Scientist: What is the target, and where does the binder sit?

Colleague: It is ribosome-binding factor A from Spirochaetales, possibly just one domain of it. The modelled site spans helices, strands and loops. All structures and binding outcomes here come from computation, not measurement.

Scientist: The target sequence is: MSEYSGKRLENRILETISTMIVNGMIKNPNLSRFTSITEVDLSSDNANATVYVSCADERGLDKTVRALNSASGFIQTHIAKVLKTRNTPKLLFKADNSFIEGERLNNIIDEAMGRK

The starting design, a 93-residue minibinder, is: SAFEEFEELFEELRRVMREEEPDMDKAKRILERMNRLIEENPGEFPIRVEVILEQLKQAVEAFEEGEVSKGEVKFLLYILERLLRKVRRQMEQ

Folding the sequences together gives this model.
Amino acid sequence: MSEYSGKRLENRILETISTMIVNGMIKNPNLSRFTSITEVDLSSDNANATVYVSCADERGLDKTVRALNSASGFIQTHIAKVLKTRNTPKLLFKADNSFIEGERLNNIIDEAMGRK
Amino acid sequence: SAFEEFEELFEELRRVMREEEPDMDKAKRILERMNRLIEENPGEFPIRVEVILEQLKQAVEAFEEGEVSKGEVKFLLYILERLLRKVRRQMEQ
Repeated sequence: MSEYSGKRLENRILETISTMIVNGMIKNPNLSRFTSITEVDLSSDNANATVYVSCADERGLDKTVRALNSASGFIQTHIAKVLKTRNTPKLLFKADNSFIEGERLNNIIDEAMGRK
Repeated sequence: SAFEEFEELFEELRRVMREEEPDMDKAKRILERMNRLIEENPGEFPIRVEVILEQLKQAVEAFEEGEVSKGEVKFLLYILERLLRKVRRQMEQ
């Protein structure tokens, strides 16, 4: 029996991980200073969560995603404690490239308009 | 409303930070006012807004000190704008 709707659980997970990051609970030098959790997508059975992560630059984002995935068990355990979920979803962190891609497009446009 | 005032301050902050050489004293005053709105209106702002605002405050200070690029501030402005847009849509439903 689920204790949360999928959307409520997604929001609670997102808030919990975001707070962990801001409070420095995830100790890894590869975690970018201003890492942001942008979205959490739960599977229909709430067994798996894909967690989308963003930061300012591409190399930092790749390192951050790897750092978070290597800490995924620790993060999952903390979520279980805070949310008191009976079956806490397994976490997979993926890159959200939307900011980086938007900046790349803007640079292409600026170069095209400023060079001719 | 407190949220609408926050949005107006955020748009003013965006305008300040868009300048080639931003008025950093003004940016910090705007951030302080945004923080005051959250403190004075408990329960009216999602935790995600508080987290991003704290990161943005730290990034603005670090940028002023030469420790991070303007790109880090630009990133956090993007994230907060994206979040505020989502919150506004939810309030309209």

Would you expect Val51→Gly, Gly71→Thr, Ile79→Thr and Arg82→Ile together to destabilise the complex?

Colleague: Yes, it is likely destabilised, and severely. In the binder's third helix, Gly51 gives up packing against target Ser18 and Val22. In the fourth, Thr79 only grazes target Ser36, and Ile82 loses a salt bridge to target Asp96 and contacts with Thr38 and Ser98. Thr71's new packing on target Phe99 apparently cannot compensate. The starting design remains the baseline.

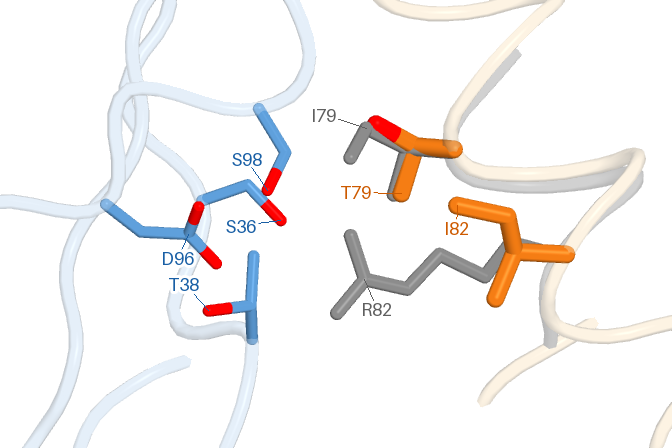
Arg82→Ile and Ile79→Thr near target Ser36, Thr38, Asp96 and Ser98, with old side chains gray, new ones orange and target residues blue. Here and below, any dashes link polar atoms that lie close in one sampled model; the text follows the consensus of the predictions, so the two can differ.

Scientist: Are Arg48→Ser and Gly71→Leu likely to harm binding?

Colleague: No, they are likely beneficial, and become part of the baseline. Ser48 largely lets go of target Leu14, but Leu71 packs against target Ala56, Phe99 and Glu103, where glycine hardly reached. Covering this partly hydrophobic patch plausibly helps, though neither mutation is isolated.

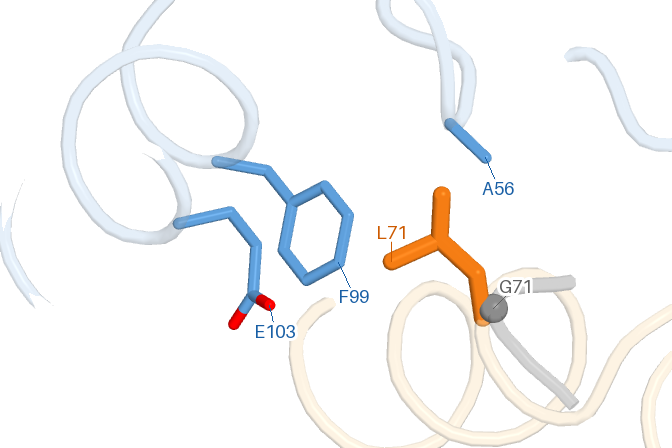
Gly71→Leu beside target Ala56, Phe99 and Glu103.

Scientist: How would you rate Ile79→Glu for affinity?

Colleague: Positive, most likely, so it joins the baseline. Glutamate keeps isoleucine's packing on target Ser36 and adds a hydrogen bond to it, while binder Lys86 gains one to the backbone of target Thr38. A polar side chain seems to suit this hydroxyl-rich strand.

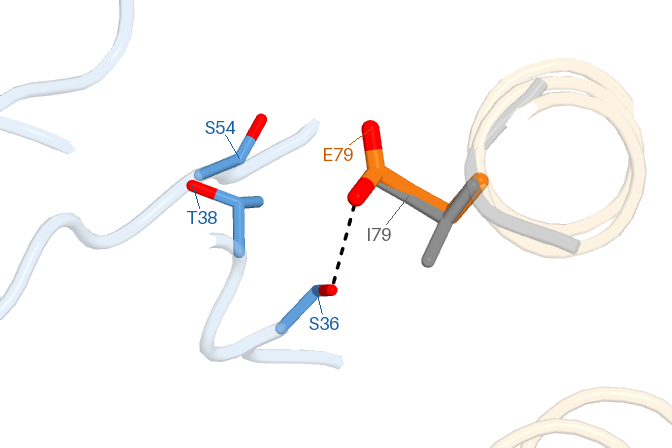
Ile79→Glu near target Ser36, Thr38 and Ser54.

Scientist: Does the Glu11→Arg variant hold the target more tightly?

Colleague: Seemingly not; its predicted grip stays similar, and the baseline stands. Neither residue at this first-helix position makes steady target contact, which probably explains why reversing the charge matters little.

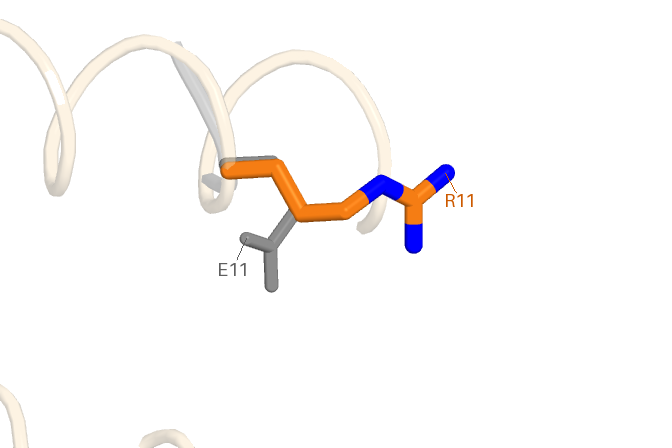
Glu11→Arg, with no target residue close enough to show.

Scientist: Is the Gln90→Glu variant predicted to be the better binder?

Colleague: No, it is predicted comparable and is not kept. Late in the fourth helix, neither side chain engages the target consistently.

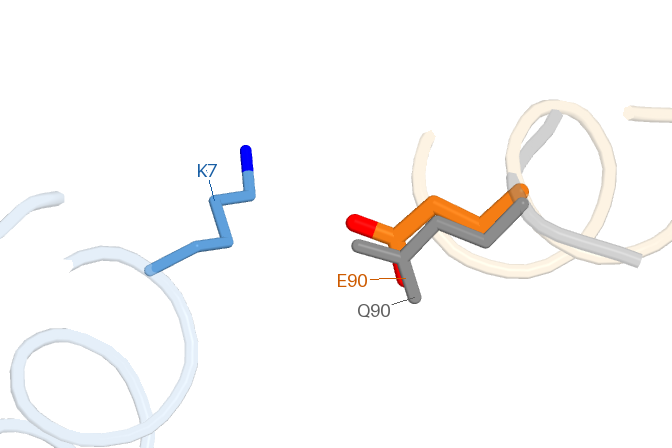
Gln90→Glu with target Lys7.

Scientist: Is complex formation favoured or disfavoured by Glu54→Gln with Tyr78→Leu?

Colleague: Disfavoured in the prediction, so both are dropped. Gln54 still lies against target Val22, but Leu78 reaches only target Phe99, where tyrosine also covered Ser98. Binder Arg82 loses its salt bridge too. Removing the broad aromatic ring may be the cost, although the charge also changes at 54.

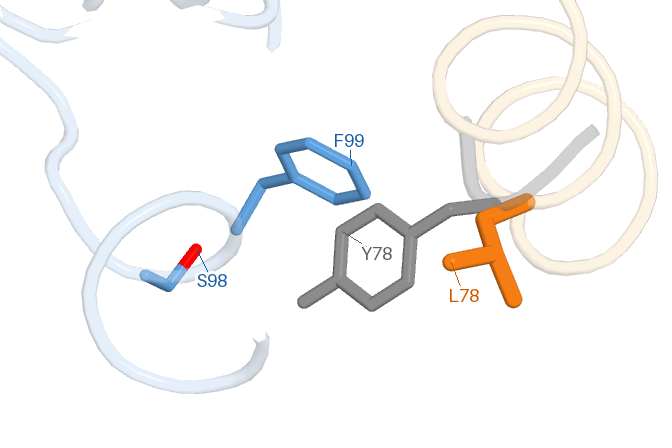
Tyr78→Leu beside target Ser98 and Phe99.

Scientist: Would you expect Ile47→Leu, Val51→Leu, Glu54→His and Phe75→His to destabilise the complex?

Colleague: No, it is likely stabilised, and this design becomes the baseline. Leu47 and His54 retain contacts with target Glu15 and Val22, respectively. The longer Leu51 adds target Thr19 to Ser18 and Val22. His75 leaves target Ser36 but keeps packing on Ser54, Cys55, Ala56 and Phe99, and hydrogen-bonds to Ser54, as binder Glu79 now does instead of to Ser36. Fuller packing and a ring able to hydrogen-bond may both contribute.

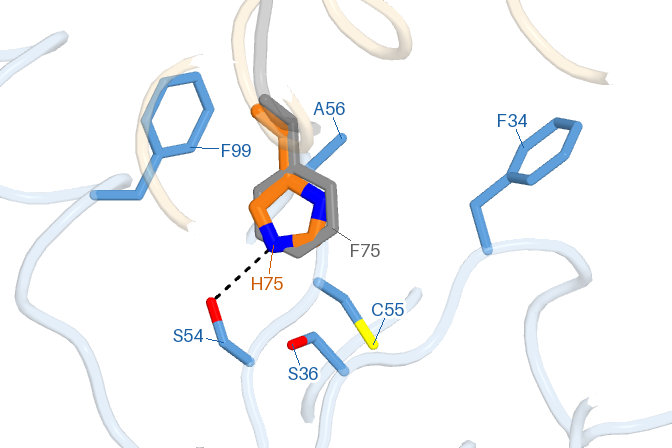
Phe75→His among target Ser36, Ser54, Cys55, Ala56 and Phe99.

Scientist: Is Glu79→Ile now likely to harm binding?

Colleague: No, it is likely neutral, and Glu79 stays. Isoleucine trades the hydrogen bond with target Ser54 for packing on Ser36, while binder Tyr78 and Arg82 gain hydrogen bonds to target Ser98. Glutamate's earlier advantage apparently depends on its neighbours.

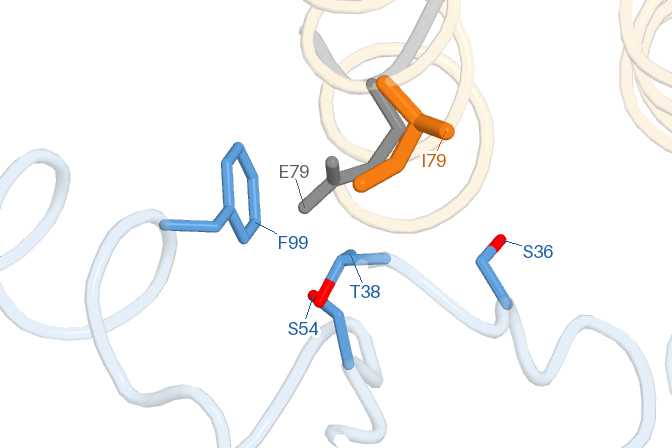
Glu79→Ile near target Ser36, Thr38 and Ser54.

Scientist: How do Gln55→Ser, Gln58→Met, Lys74→Arg and His75→Thr rate for affinity?

Colleague: Strongly negative, most likely; none is kept. Met58 preserves packing on target Phe34, and Arg74 the salt bridge to target Glu103. But Ser55 loses the hydrogen bond to target Thr35's backbone and only brushes Val22, while Thr75 loses target Ser54. These two shorter side chains are the likelier culprits.

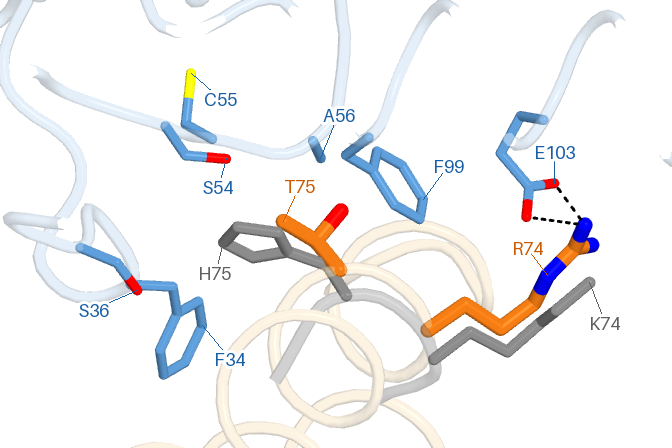
His75→Thr and Lys74→Arg near target Ser54, Ala56, Phe99 and Glu103.

Scientist: Does a design with Leu51→Arg, Gln55→Lys, Leu71→Gln and Glu79→Arg hold on more tightly?

Colleague: Seemingly not; its predicted grip loosens drastically, so the baseline stands. No reliable bound arrangement emerges, leaving no contacts to compare. Three new positive charges, two where the binder packed on target Val22, may be poorly accommodated.

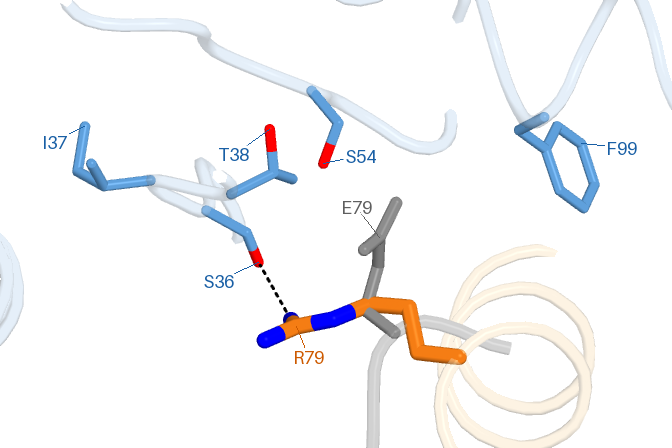
Glu79→Arg near target Ser36, Thr38 and Ser54.

Scientist: Are Gln55→Tyr and Leu71→Asn predicted to make a better binder?

Colleague: No, a far worse one, and both are discarded. Tyr55 keeps glutamine's contacts and adds packing on target Phe34 and Thr35, yet binder Leu51 and His54 each lose a contact. Asn71 abandons the target Phe99 patch for a hydrogen bond to target Glu58. Crowding at 55 or lost packing at 71 could be responsible.

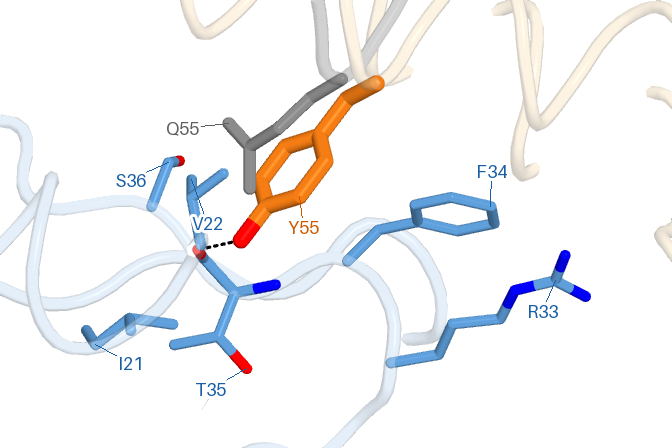
Gln55→Tyr near target Val22, Phe34 and Thr35.

Scientist: Do Gln55→Met and Lys86→Tyr favour or disfavour complex formation?

Colleague: Neither, by prediction, so the baseline holds. Met55 loses the backbone hydrogen bond but packs on target Val22, Phe34 and Thr35, perhaps an even trade. Lys86 only skimmed target Thr38, and tyrosine finds no steady partner.

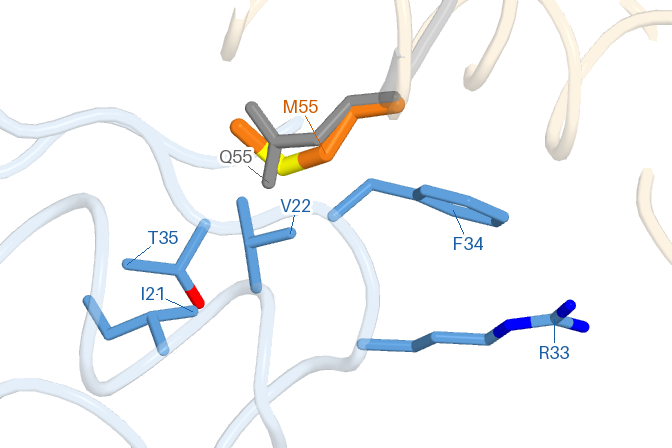
Gln55→Met near target Val22, Phe34 and Thr35.

Scientist: Would you expect His54→Ile and Leu71→Tyr to destabilise the complex?

Colleague: No, stability likely stays the same, and neither is adopted. Ile54 loosens contact with target Val22, and Tyr71 rests only lightly on the target Phe99 patch and Asn107. The contacts don't explain why this costs so little.

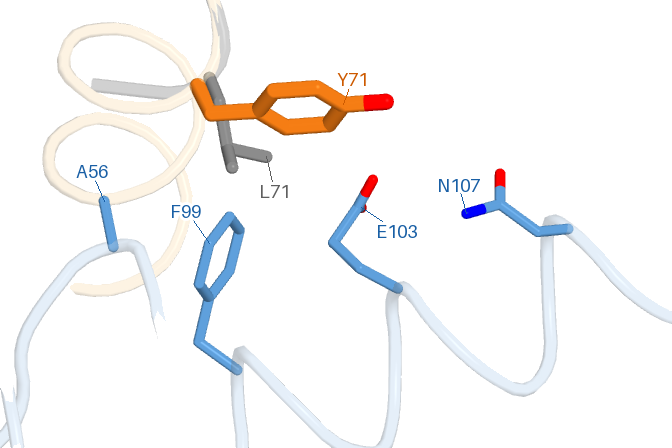
Leu71→Tyr near target Ala56, Phe99, Glu103 and Asn107.

Scientist: Are Leu51→Tyr and His75→Leu likely to harm binding?

Colleague: Yes, likely very harmful; the baseline stays. Tyr51 hydrogen-bonds to target Thr19 but leaves Val22. Leu75 packs where histidine did but cannot hydrogen-bond to target Ser54. Either loss could matter.

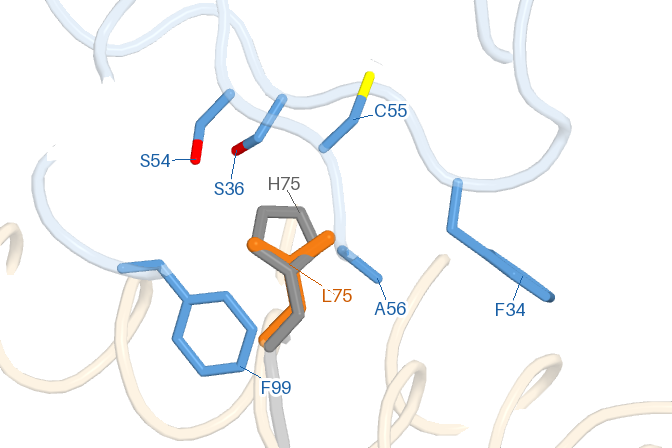
His75→Leu among target Ser54, Cys55, Ala56 and Phe99.

Scientist: How does Arg82→Ile alone rate for affinity?

Colleague: Null, most likely, and it is not kept. The salt bridge to target Asp96 disappears with no replacement, so it seems dispensable in this baseline.

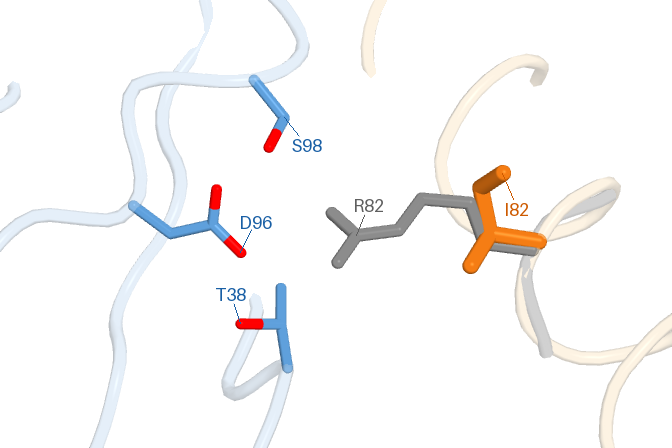
Arg82→Ile near target Thr38, Asp96 and Ser98.

Scientist: Does the Leu71→Gln variant hold on more tightly?

Colleague: Seemingly not; the predicted grip is similar, and Leu71 stays. Glutamine gives up target Glu103 but still packs on Ala56 and Phe99, adding a hydrogen bond to Ala56's backbone. Reaching this patch may matter more than being purely hydrophobic.

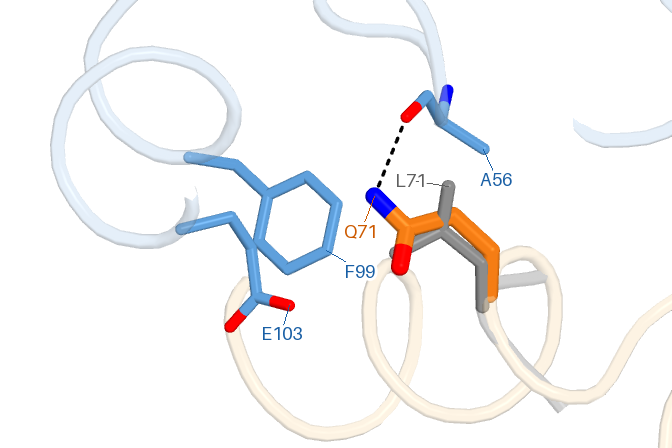
Leu71→Gln beside target Ala56, Phe99 and Glu103.

Scientist: Are Leu47→Gln, Leu51→Asn, Gln55→Arg and Lys86→Glu predicted to make a better binder?

Colleague: No, a much worse one, so none carries forward. Gln47 loses packing and a backbone hydrogen bond with target Glu15. Asn51 swaps packing on target Ser18 and Thr19 for a hydrogen bond to Thr19. Arg55 bonds to target Arg33's backbone instead of Thr35's, and Glu86 has no steady contact. Polar contacts here seem a poor substitute for leucine packing.

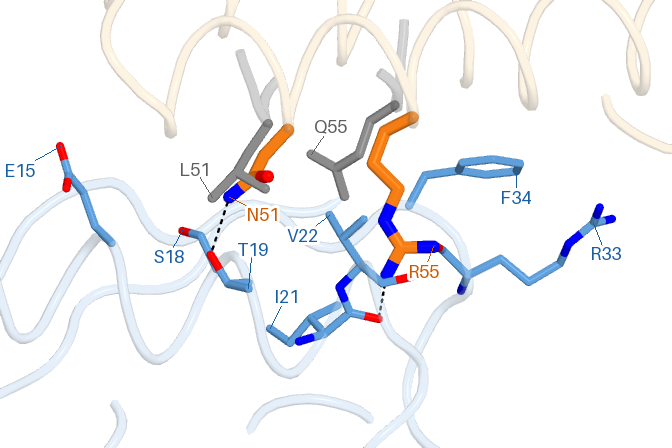
Gln55→Arg and Leu51→Asn near target Ser18, Thr19, Val22 and Arg33.

Scientist: Do Glu72→His and Lys74→Arg favour or disfavour complex formation?

Colleague: Neither, as modelled, and the baseline is unchanged. His72 keeps packing on target Phe34 and Ala56 while removing a negative charge near target Asp57. Arg74 preserves lysine's contacts. Any relief of repulsion is apparently small or offset.

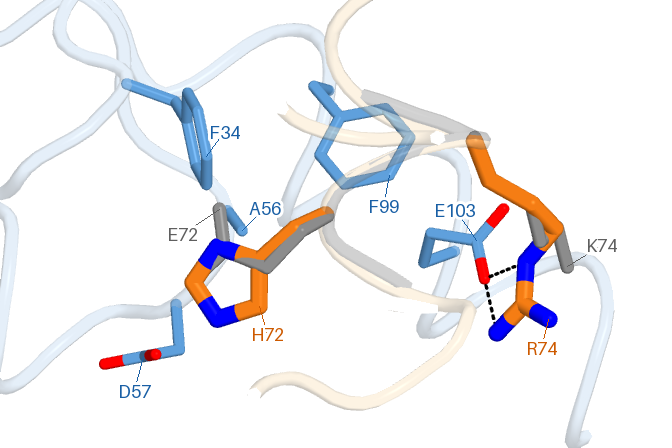
Glu72→His and Lys74→Arg near target Phe34, Ala56, Asp57, Phe99 and Glu103.

Scientist: Which design is best overall?

Colleague: The one combining Ile47→Leu, Arg48→Ser, Val51→Leu, Glu54→His, Gly71→Leu, Phe75→His and Ile79→Glu. It is predicted to bind far better than the start, with a confidently modelled interface.

Its sequence is: SAFEEFEELFEELRRVMREEEPDMDKAKRILERMNRLIEENPGEFPLSVELILHQLKQAVEAFEEGEVSKLEVKHLLYELERLLRKVRRQMEQ

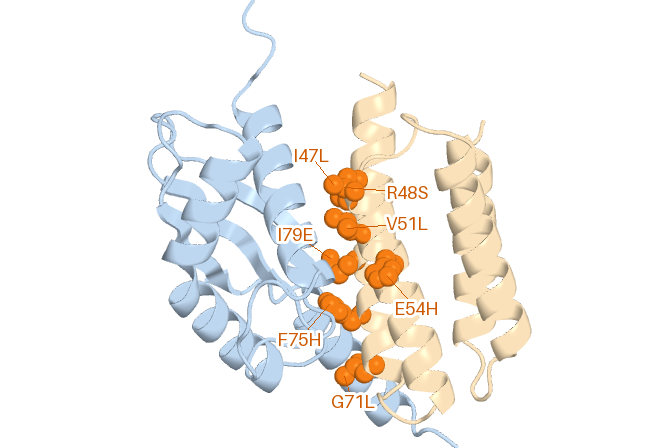
The final complex, with the target pale blue, the binder pale orange and side chains that differ from the start as orange spheres.

Scientist: So what does this target want from a binder?

Colleague: The predictions favour close packing from two helices, although much of the evidence comes from combined mutations. On the third helix, they favour leucines at 47 and 51 against the target's Glu15 to Val22 stretch, and glutamine or methionine at 55. Binder residues 58, 59, 72 and 76 surround target Phe34.

On the fourth, they favour leucine or glutamine at 71 reaching target Ala56 and Phe99, histidine at 75 both packing and hydrogen-bonding to target Ser54, and tyrosine at 78. Lysine or arginine at 74 pairs with target Glu103. Position 79 accepts glutamate or isoleucine, and the salt bridge from 82 appears optional.

They argue against glycine, polar residues or tyrosine at 51, serine or a positive charge at 55, and threonine or leucine at 75, each of which appears only in designs predicted to bind far worse.